# Mutational Trials of a Nanobody against an MqsA-Family Antitoxin

The target is a type II toxin-antitoxin system MqsA family antitoxin from Alphaproteobacteria, and the binder is a nanobody.

Target sequence: METRIHPETGAMLKRDIRPQVIQYGIYRMVVDTPGWYPDEGNDGIHEMNDLDQNEATFVNLRSAYIAHLKDFRDRLNLTQEAASDLIGGGPRAFQKYESGRGQPTSAAIKLIEVLYERPDVLRILAKVNAGCEPIAA

Starting nanobody sequence, numbered sequentially rather than by an antibody scheme: QVQLVETGGGLVQPGGSLKLSCAASGSISRLHIVGWYRQAPGKQRELVATMIGSIPFNSEDSVKGRFTISRDNAKNTVYLQMNSLKPEDTAVYYCNADTLFGDEPSYWGQGTQVTVSS

In silico complex, binder last:
Amino acid sequence: METRIHPETGAMLKRDIRPQVIQYGIYRMVVDTPGWYPDEGNDGIHEMNDLDQNEATFVNLRSAYIAHLKDFRDRLNLTQEAASDLIGGGPRAFQKYESGRGQPTSAAIKLIEVLYERPDVLRILAKVNAGCEPIAA
Amino acid sequence: QVQLVETGGGLVQPGGSLKLSCAASGSISRLHIVGWYRQAPGKQRELVATMIGSIPFNSEDSVKGRFTISRDNAKNTVYLQMNSLKPEDTAVYYCNADTLFGDEPSYWGQGTQVTVSS
């Protein structure tokens, strides 16, 4: 049985297949990932082709999330600029997200999903962004 | 919980077609990711096709162009249309699904046998 030594930890590694979680946006998949692994845990090393499925999965999750963000804007009749102003993340945030050059923060992802299911709460966000004062006590 | 039930397996001749169904029941709000896996005797389970949100993907080059994943949200059902079947496609086919925010655990069906033999 062939073994390797982990170059950073010194642990003895054996050829195995272990689950790895791949996540992007609201999507998460578990990929059975070949590699050289210690007896327990997933702190192993990988050969060039071991991560092919992980990389393909990541690309697929990203593509699906970009499609979801476009659908979000279409449902709320928002441009990329308006969505960036509404959700936050900086000017041109949605242009960045939809080009695959980044994704929203966890809080923004959750806000997007709330608005996706309940568009009526959009009025609350419009008030906050416009700097409207709360009702005085 | 969610229960997944696969149907549509059976014995078919090479070149034939089958359509597998995966019906989801129980307390679910929305299926986010659904997939079809297969496991042949002596082999590891492999992802065949997946639908992430509304976007289908085939995961195996050997089935590309022959297998198509689709879903009917009104029936909470996912399908795998298998065309031009080959003996190498013989396996137990499993449905797998996750819900919103990628719950841990995912849900698995019990499997349906597909046998391609003359």

The structures and changes in binding described here are the predictions of a computational model, not experimental observations.

## 1. I52Y/G102L

The first trial changes two binder loops at once. In the parent sequence, I52 in CDR2 packs against the target's Y27 and M29 on a strand and N60, L61 and A64 on a helix. G102 in CDR3 hydrogen-bonds through its backbone to the target's R28. The double mutant ranks far worse, and the parent sequence is kept. The model no longer settles on a reliable placement for the binder, so neither new residue has contacts that can be interpreted. Both mutations add bulk, which may be poorly tolerated, but the pair does not show which one matters.

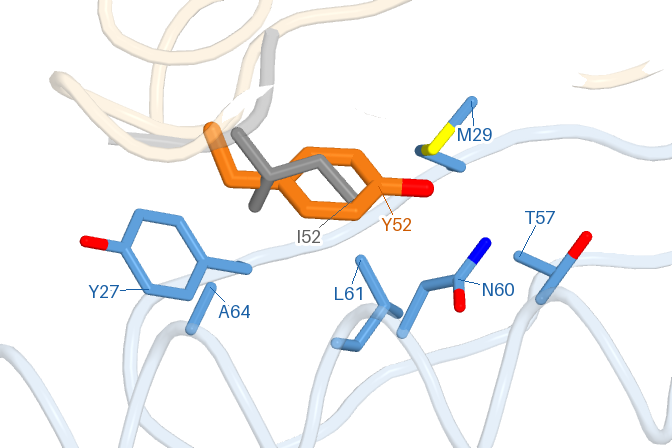
Close-up of I52Y laid onto the earlier design's pose, with the old side chain in gray, the new one in orange and target residues in blue, including Y27, M29, N60, L61 and A64. Throughout, dashed lines are the polar contacts of just the one model drawn; the text goes by what most predictions agree on, which may be fewer bonds.

## 2. R30K/G53S

R30 in CDR1 forms a salt bridge with the target's E117, while G53 in CDR2 makes only marginal contact with Y27. Lysine keeps the positive charge at position 30, and serine adds a small polar side chain at position 53. The combination is expected to be a much weaker binder, so the parent sequence stands. Again the predicted complex loses its defined arrangement. The contacts offer no clear explanation, since the charge facing E117 is formally preserved.

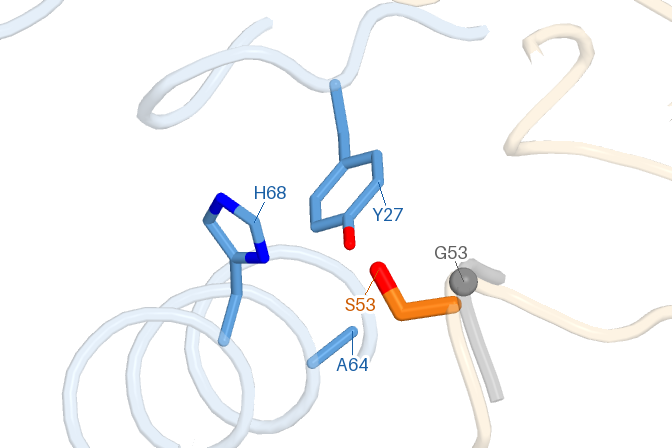
Close-up of G53S laid onto the earlier design's pose, with the target's Y27, A64 and H68.

## 3. F57I/F101K

Two phenylalanines are replaced here. F57 in CDR2 packs on the target's helical N60, and F101 in CDR3 packs on E113. The mutations are predicted to be strongly deleterious together, and neither is carried forward. No dependable binding arrangement emerges, even though a lysine near E113 might look favorable on charge alone. Loss of the aromatic ring at position 57 may contribute, but this trial cannot separate it from the change at position 101.

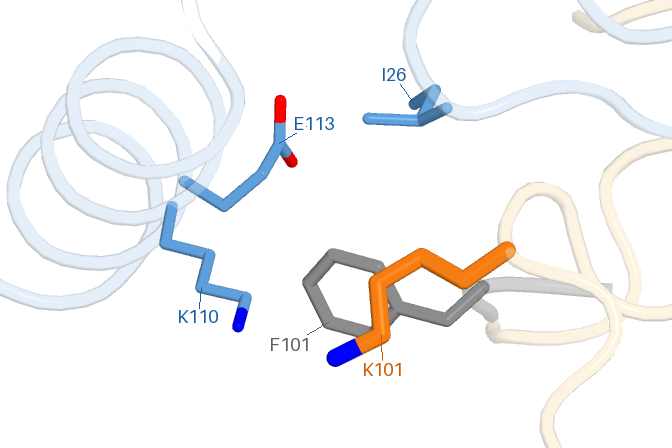
Close-up of F101K laid onto the earlier design's pose, with the target's I26, K110 and E113.

## 4. F57L

This trial changes position 57 alone. The parent residue, F57, packs on the target's N60, and leucine keeps the hydrophobic character but not the ring. The mutant far underperforms the parent sequence in silico, which therefore remains in place. With leucine, the model cannot place the binder with confidence. Because nothing else changes, the loss can be assigned to this substitution, and it suggests that hydrophobicity without an aromatic ring is not enough here.

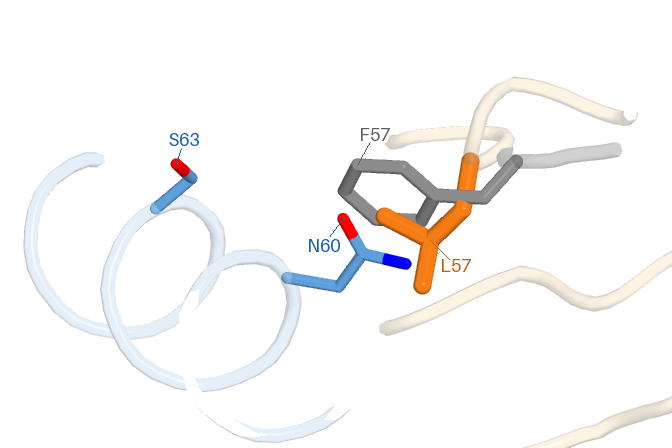
Close-up of F57L laid onto the earlier design's pose, with the target's N60 and S63.

## 5. I33P/P105Y

I33 in CDR1 packs on three consecutive strand residues of the target, Y27, R28 and M29. P105 in CDR3 has no steady contact with the target. Proline now enters at one position as it leaves the other. The double mutant ranks better and becomes the new parent sequence. P33 keeps only the packing on M29, and Y105 just grazes R28, while the unchanged F101 now also packs on the target's I26. These modest differences do not fully explain the gain, nor do they show which mutation produces it.

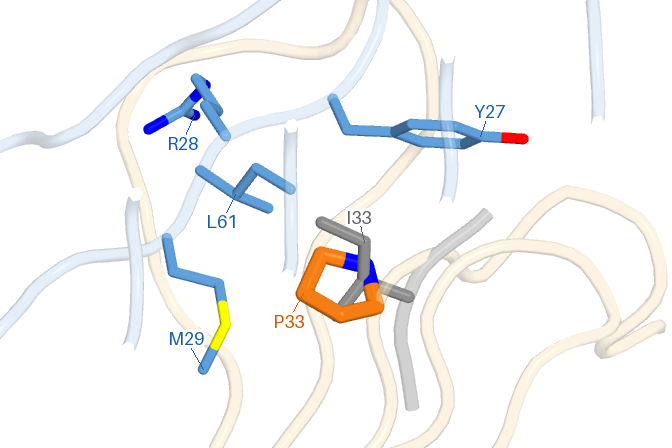
Close-up of I33P, with the target's Y27, R28, M29 and L61.

## 6. I52Y

Tyrosine at position 52 is now tested alone, in the new parent sequence. I52 still packs on the target's Y27, M29, N60, L61 and A64. The mutant is expected to be a far weaker binder, and isoleucine is retained. The predicted pose becomes unreliable once more. Tyrosine is larger than isoleucine and carries a polar hydroxyl, so it may not suit a site where the parent side chain already touches five target residues.

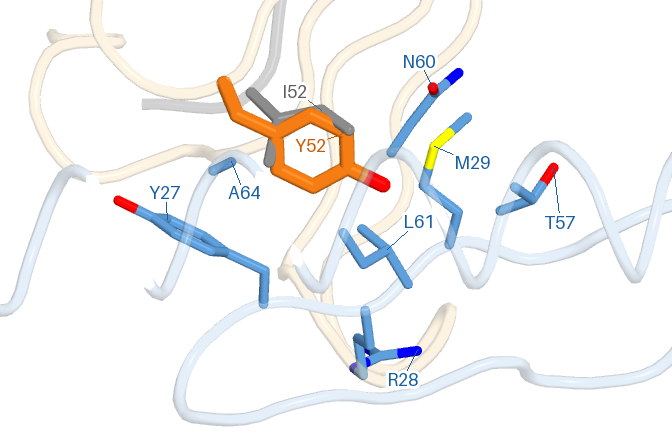
Close-up of I52Y laid onto the earlier design's pose, with the target's Y27, R28, M29, N60, L61 and A64.

## 7. R30N/I52T

In this parent sequence R30 has no steady target contact, whereas I52 keeps its packing on Y27, M29, N60, L61 and A64. Asparagine removes the charge at position 30, and threonine makes position 52 more polar. The pair ranks far worse and is not adopted. No trustworthy arrangement remains from which to read new contacts. Threonine's polarity may suit this largely hydrophobic contact site poorly, though the trial does not isolate it from R30N.

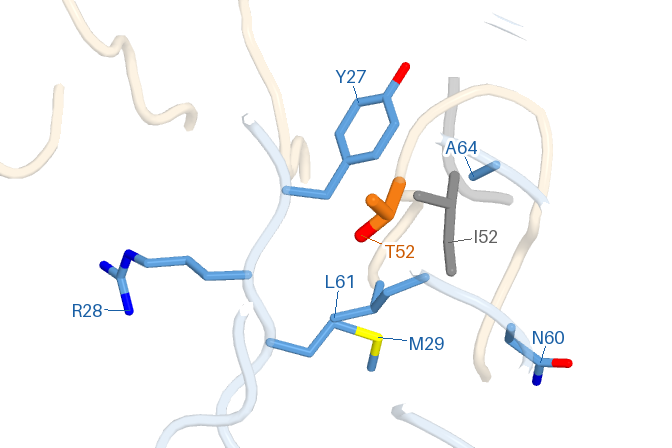
Close-up of I52T, with the target's Y27, R28, M29, N60, L61 and A64.

## 8. D98N/F101R

Both mutations fall in CDR3. D98 has slight contact with the target's R28, and F101 packs on I26 and E113. The double mutant outperforms the parent sequence in silico and replaces it. R101 hydrogen-bonds to the target's Q23 and to the backbone of G25, pairs backbone to backbone with I26, and packs on Q23 and I26. N98 has no steady contact. Elsewhere, L47 packs on M29, T99 hydrogen-bonds to R28 and E104 packs on R28, while I52 loses M29. The long, polar arginine plausibly helps through its added hydrogen bonds, but D98N may also contribute.

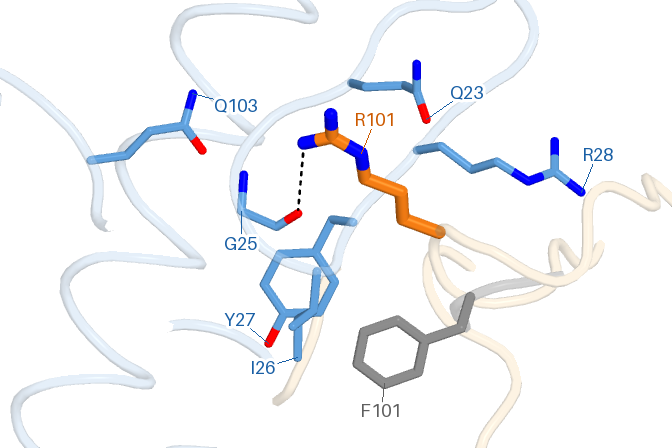
Close-up of F101R, with the old binder laid onto the new pose and the target's Q23, G25, I26, Y27 and R28 among the residues drawn.

## 9. F57W/S106D

F57 packs on the target's N60, and S106 in CDR3 lightly touches R28. Tryptophan preserves aromaticity at position 57 but enlarges the side chain, while aspartate brings a negative charge near R28. The combination is predicted to be highly deleterious, leaving the parent sequence unchanged. The model gives no firm placement for either new residue. Tryptophan's extra size may be a problem, although S106D could also be responsible.

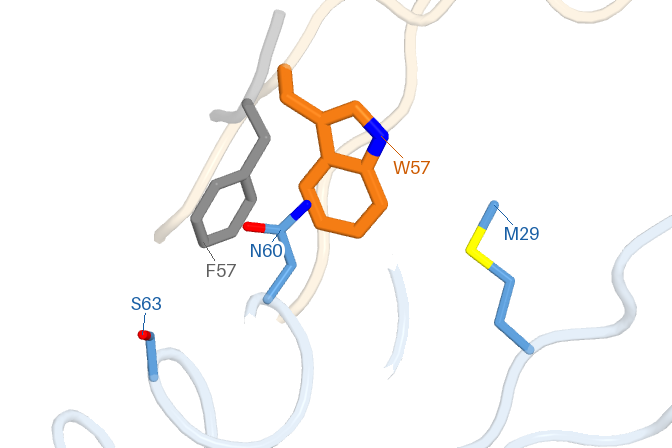
Close-up of F57W, with the target's M29, N60 and S63.

## 10. F57W/N98I

Tryptophan appears again at position 57, this time alongside isoleucine in place of N98. F57 contacts the target's N60, and N98 has no steady target contact in this parent sequence. The double mutant ranks far worse, so both parent residues stay. As before, the binding arrangement is not resolved with confidence. F57W is common to this trial and the last, which fits a size limit at position 57, but it has not been tested alone.

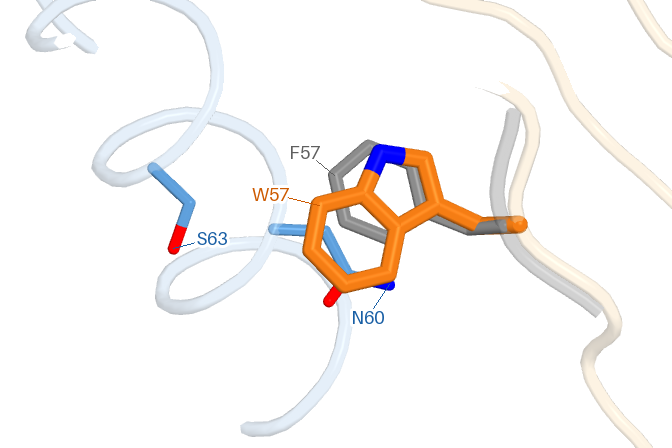
Close-up of F57W laid onto the earlier design's pose, with the target's N60 and S63.

## 11. F57Y/S106T

Tyrosine adds a hydroxyl to the aromatic ring at position 57, where F57 packs on the target's N60. Threonine slightly enlarges S106, which only brushes R28. The pair far underperforms in silico and is set aside. No stable set of contacts can be assigned. The added polar group at position 57 may be unfavorable, but S106T changes at the same time.

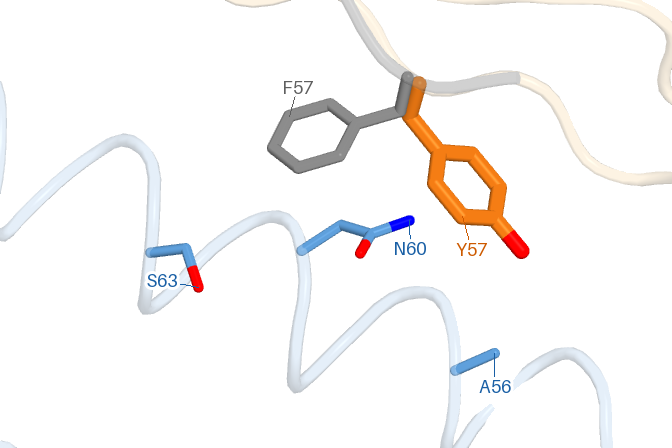
Close-up of F57Y laid onto the earlier design's pose, with the target's A56, N60 and S63.

## 12. N98S/T99I

N98 has no steady target contact, whereas its neighbor T99 hydrogen-bonds to the target's R28. Serine shortens the first side chain, and isoleucine replaces the second with a purely hydrophobic one. The double mutant ranks worse, and the parent sequence is retained. Neither S98 nor I99 makes steady contact with the target. L100 also loses its packing on I26 and Y27, and R101 loses its hydrogen bond to Q23. The isoleucine side chain cannot hydrogen-bond to R28, which probably accounts for part of the decline.

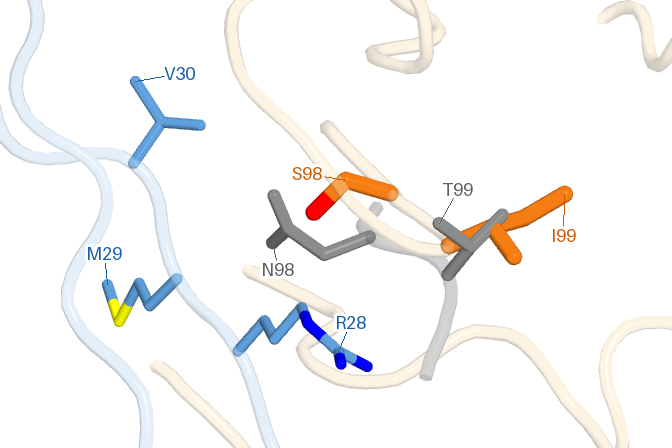
Close-up of T99I and N98S, with the target's R28, M29 and V30.

## 13. P33M/L100V

P33 packs on the target's M29, and L100 in CDR3 packs on I26 and Y27. Methionine offers a longer, flexible side chain at position 33, while valine is smaller than the leucine it replaces. Together they are expected to make a much weaker binder, and neither is kept. The complex has no reliably predicted pose. Valine may fill the space beside I26 and Y27 less well, but the effect of P33M cannot be separated.

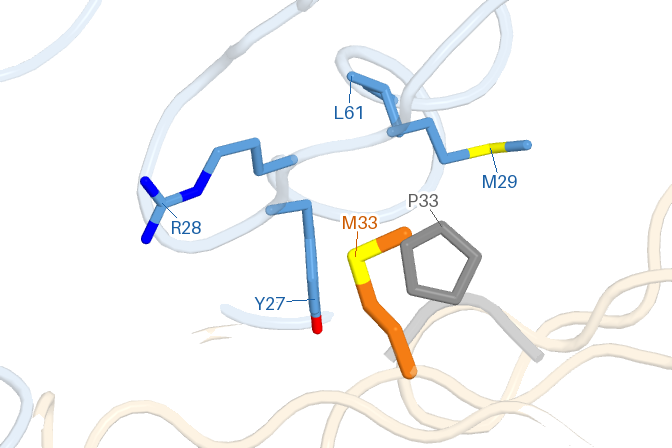
Close-up of P33M, with the target's Y27, R28, M29 and L61.

## 14. R30N

In the current parent sequence R30 again forms a salt bridge with the target's E117. Asparagine, tested here alone, is polar but uncharged. The mutation is predicted to be beneficial, and N30 enters the parent sequence. N30 itself has no steady target contact. Y37 and N98 now pack on M29, and F57 gains S63, while L100 loses I26 and R101 loses its contacts with Q23. The salt bridge therefore appears dispensable, although the mixed changes elsewhere do not fully explain the improvement.

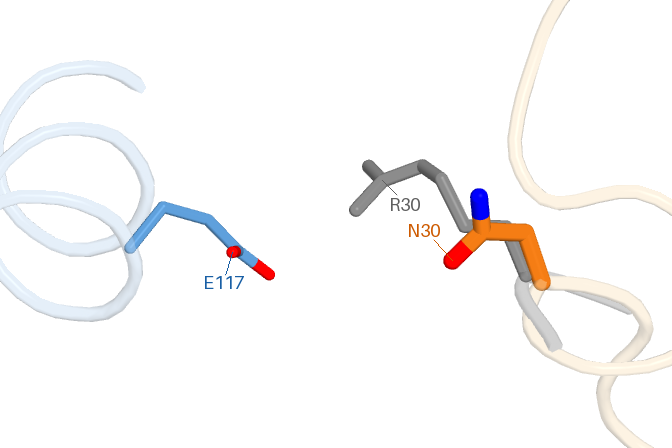
Close-up of R30N, with the target's E117.

## 15. S59E/E104Y

S59 in CDR2 has no steady target contact, and E104 in CDR3 touches R28 only weakly. The first mutation introduces a charge, and the second exchanges a charge for an aromatic ring. The double mutant ranks worse, so the parent sequence is unchanged. Yet E59 hydrogen-bonds to the target's Q53 and N60, while Y104 packs on V21, R28, M29 and V30 and hydrogen-bonds to the backbone of V30. L100 also regains I26. In exchange, Y105 loses V21 and R28, and N98 loses its hydrogen bond to the V30 backbone. The bulky Y104 may displace contacts that its neighbors already provide.

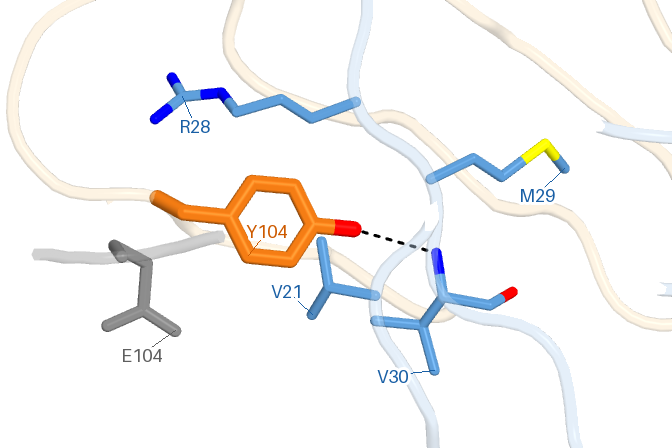
Close-up of E104Y, with the old binder laid onto the new pose and the target's V21, R28, M29 and V30.

## 16. P33I/N98E

P33 packs on the target's M29. N98 also packs on M29 and hydrogen-bonds to the backbone of V30. Isoleucine restores the starting residue at position 33, and glutamate adds a negative charge at position 98. The pair is predicted to be strongly deleterious and is not carried forward. I33 packs on Y27, R28 and M29, and I52 gains M29, but E98 has only faint contact with R28, M29 and V30. Y37 and L47 lose M29, and T99 loses its backbone hydrogen bond to R28. The loss of polar contacts in CDR3 may outweigh the added packing, though the two mutations remain entangled.

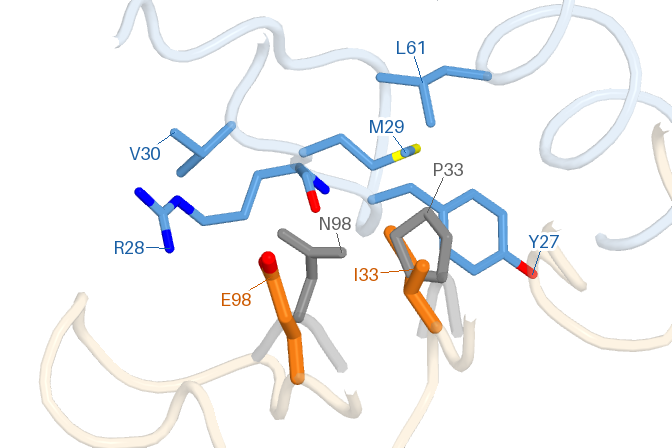
Close-up of P33I and N98E, with the target's Y27, R28, M29, V30 and L61.

## 17. G53R/Y105S

G53 lies close to the target's Y27 with little real contact, while Y105 packs on V21, R28 and V30. Arginine adds a long, charged side chain in CDR2, and serine removes the aromatic ring in CDR3. The double mutant ranks far worse, leaving the parent sequence in place. R53 gains a salt bridge with D71, hydrogen bonds to Y27 and H68, and packing on Y27, A64, A67 and H68. S105, however, has no steady contact, and the whole pose shifts: Y37 loses M29, Q44 loses I17 and R45 loses its salt bridge with D32. Losing the tyrosine's packing may contribute, but G53R could equally drive the shift.

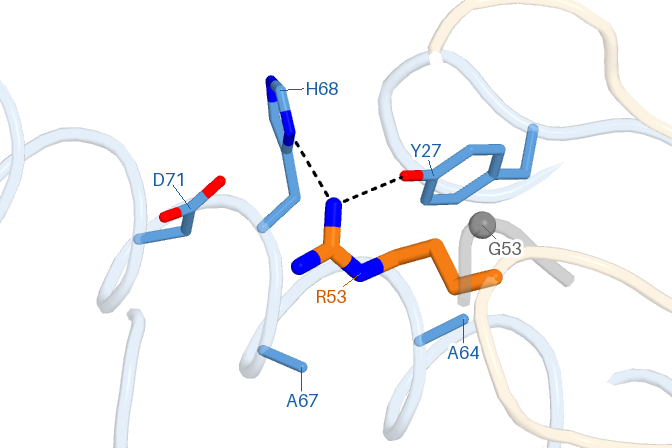
Close-up of G53R, with the target's Y27, A64, A67, H68 and D71.

## Final design

The best design overall is the one reached with R30N in trial 14. It combines R30N, I33P, D98N, F101R and P105Y, and ranks far better than the starting sequence.

Final nanobody sequence: QVQLVETGGGLVQPGGSLKLSCAASGSISNLHPVGWYRQAPGKQRELVATMIGSIPFNSEDSVKGRFTISRDNAKNTVYLQMNSLKPEDTAVYYCNANTLRGDEYSYWGQGTQVTVSS

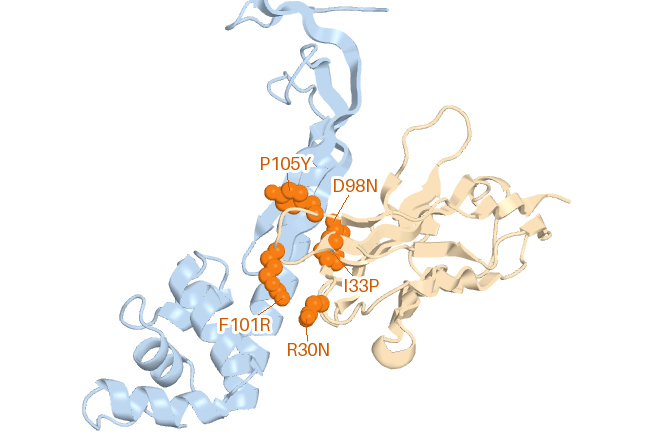
The whole final complex, with the target in pale blue, the binder in pale orange and the side chains that differ from the start shown as orange spheres.

## What this target favors in a binder

The predictions favor a hydrophobic CDR2 anchor against the target's helix. Position 52 calls for a medium-sized aliphatic side chain: isoleucine packs on Y27, N60, L61 and A64, tyrosine alone is strongly disfavored, and threonine fails in combination. Position 57 favors phenylalanine, which reaches N60, S63 and A64. Leucine fails alone, while isoleucine, tryptophan and tyrosine fail alongside other mutations.

CDR3 should complement the exposed strand through both polar and aromatic contacts. Asparagine at 98, threonine at 99 and tyrosine at 105 suit the region around R28, M29 and V30, and arginine at 101 is preferred to phenylalanine. These preferences are less certain because the mutations were tested in pairs. G102 supplies a backbone hydrogen bond to R28, and its only replacement, leucine, was tested together with I52Y.

In CDR1, asparagine at 30 is favored over arginine despite the lost salt bridge with E117. Proline at 33 belongs to the best design, but its separate effect is unresolved. The framework also takes part, with R45 forming a salt bridge with D32 and Y37 and L47 packing on M29, although none of these positions was varied.

The predictions advise against changing the size or polarity of the CDR2 anchors, and against adding large side chains merely to gain contacts. S59E/E104Y and G53R/Y105S both create new interactions yet rank below their parent, so a new contact is worth having only if the rest of the interface stays in place.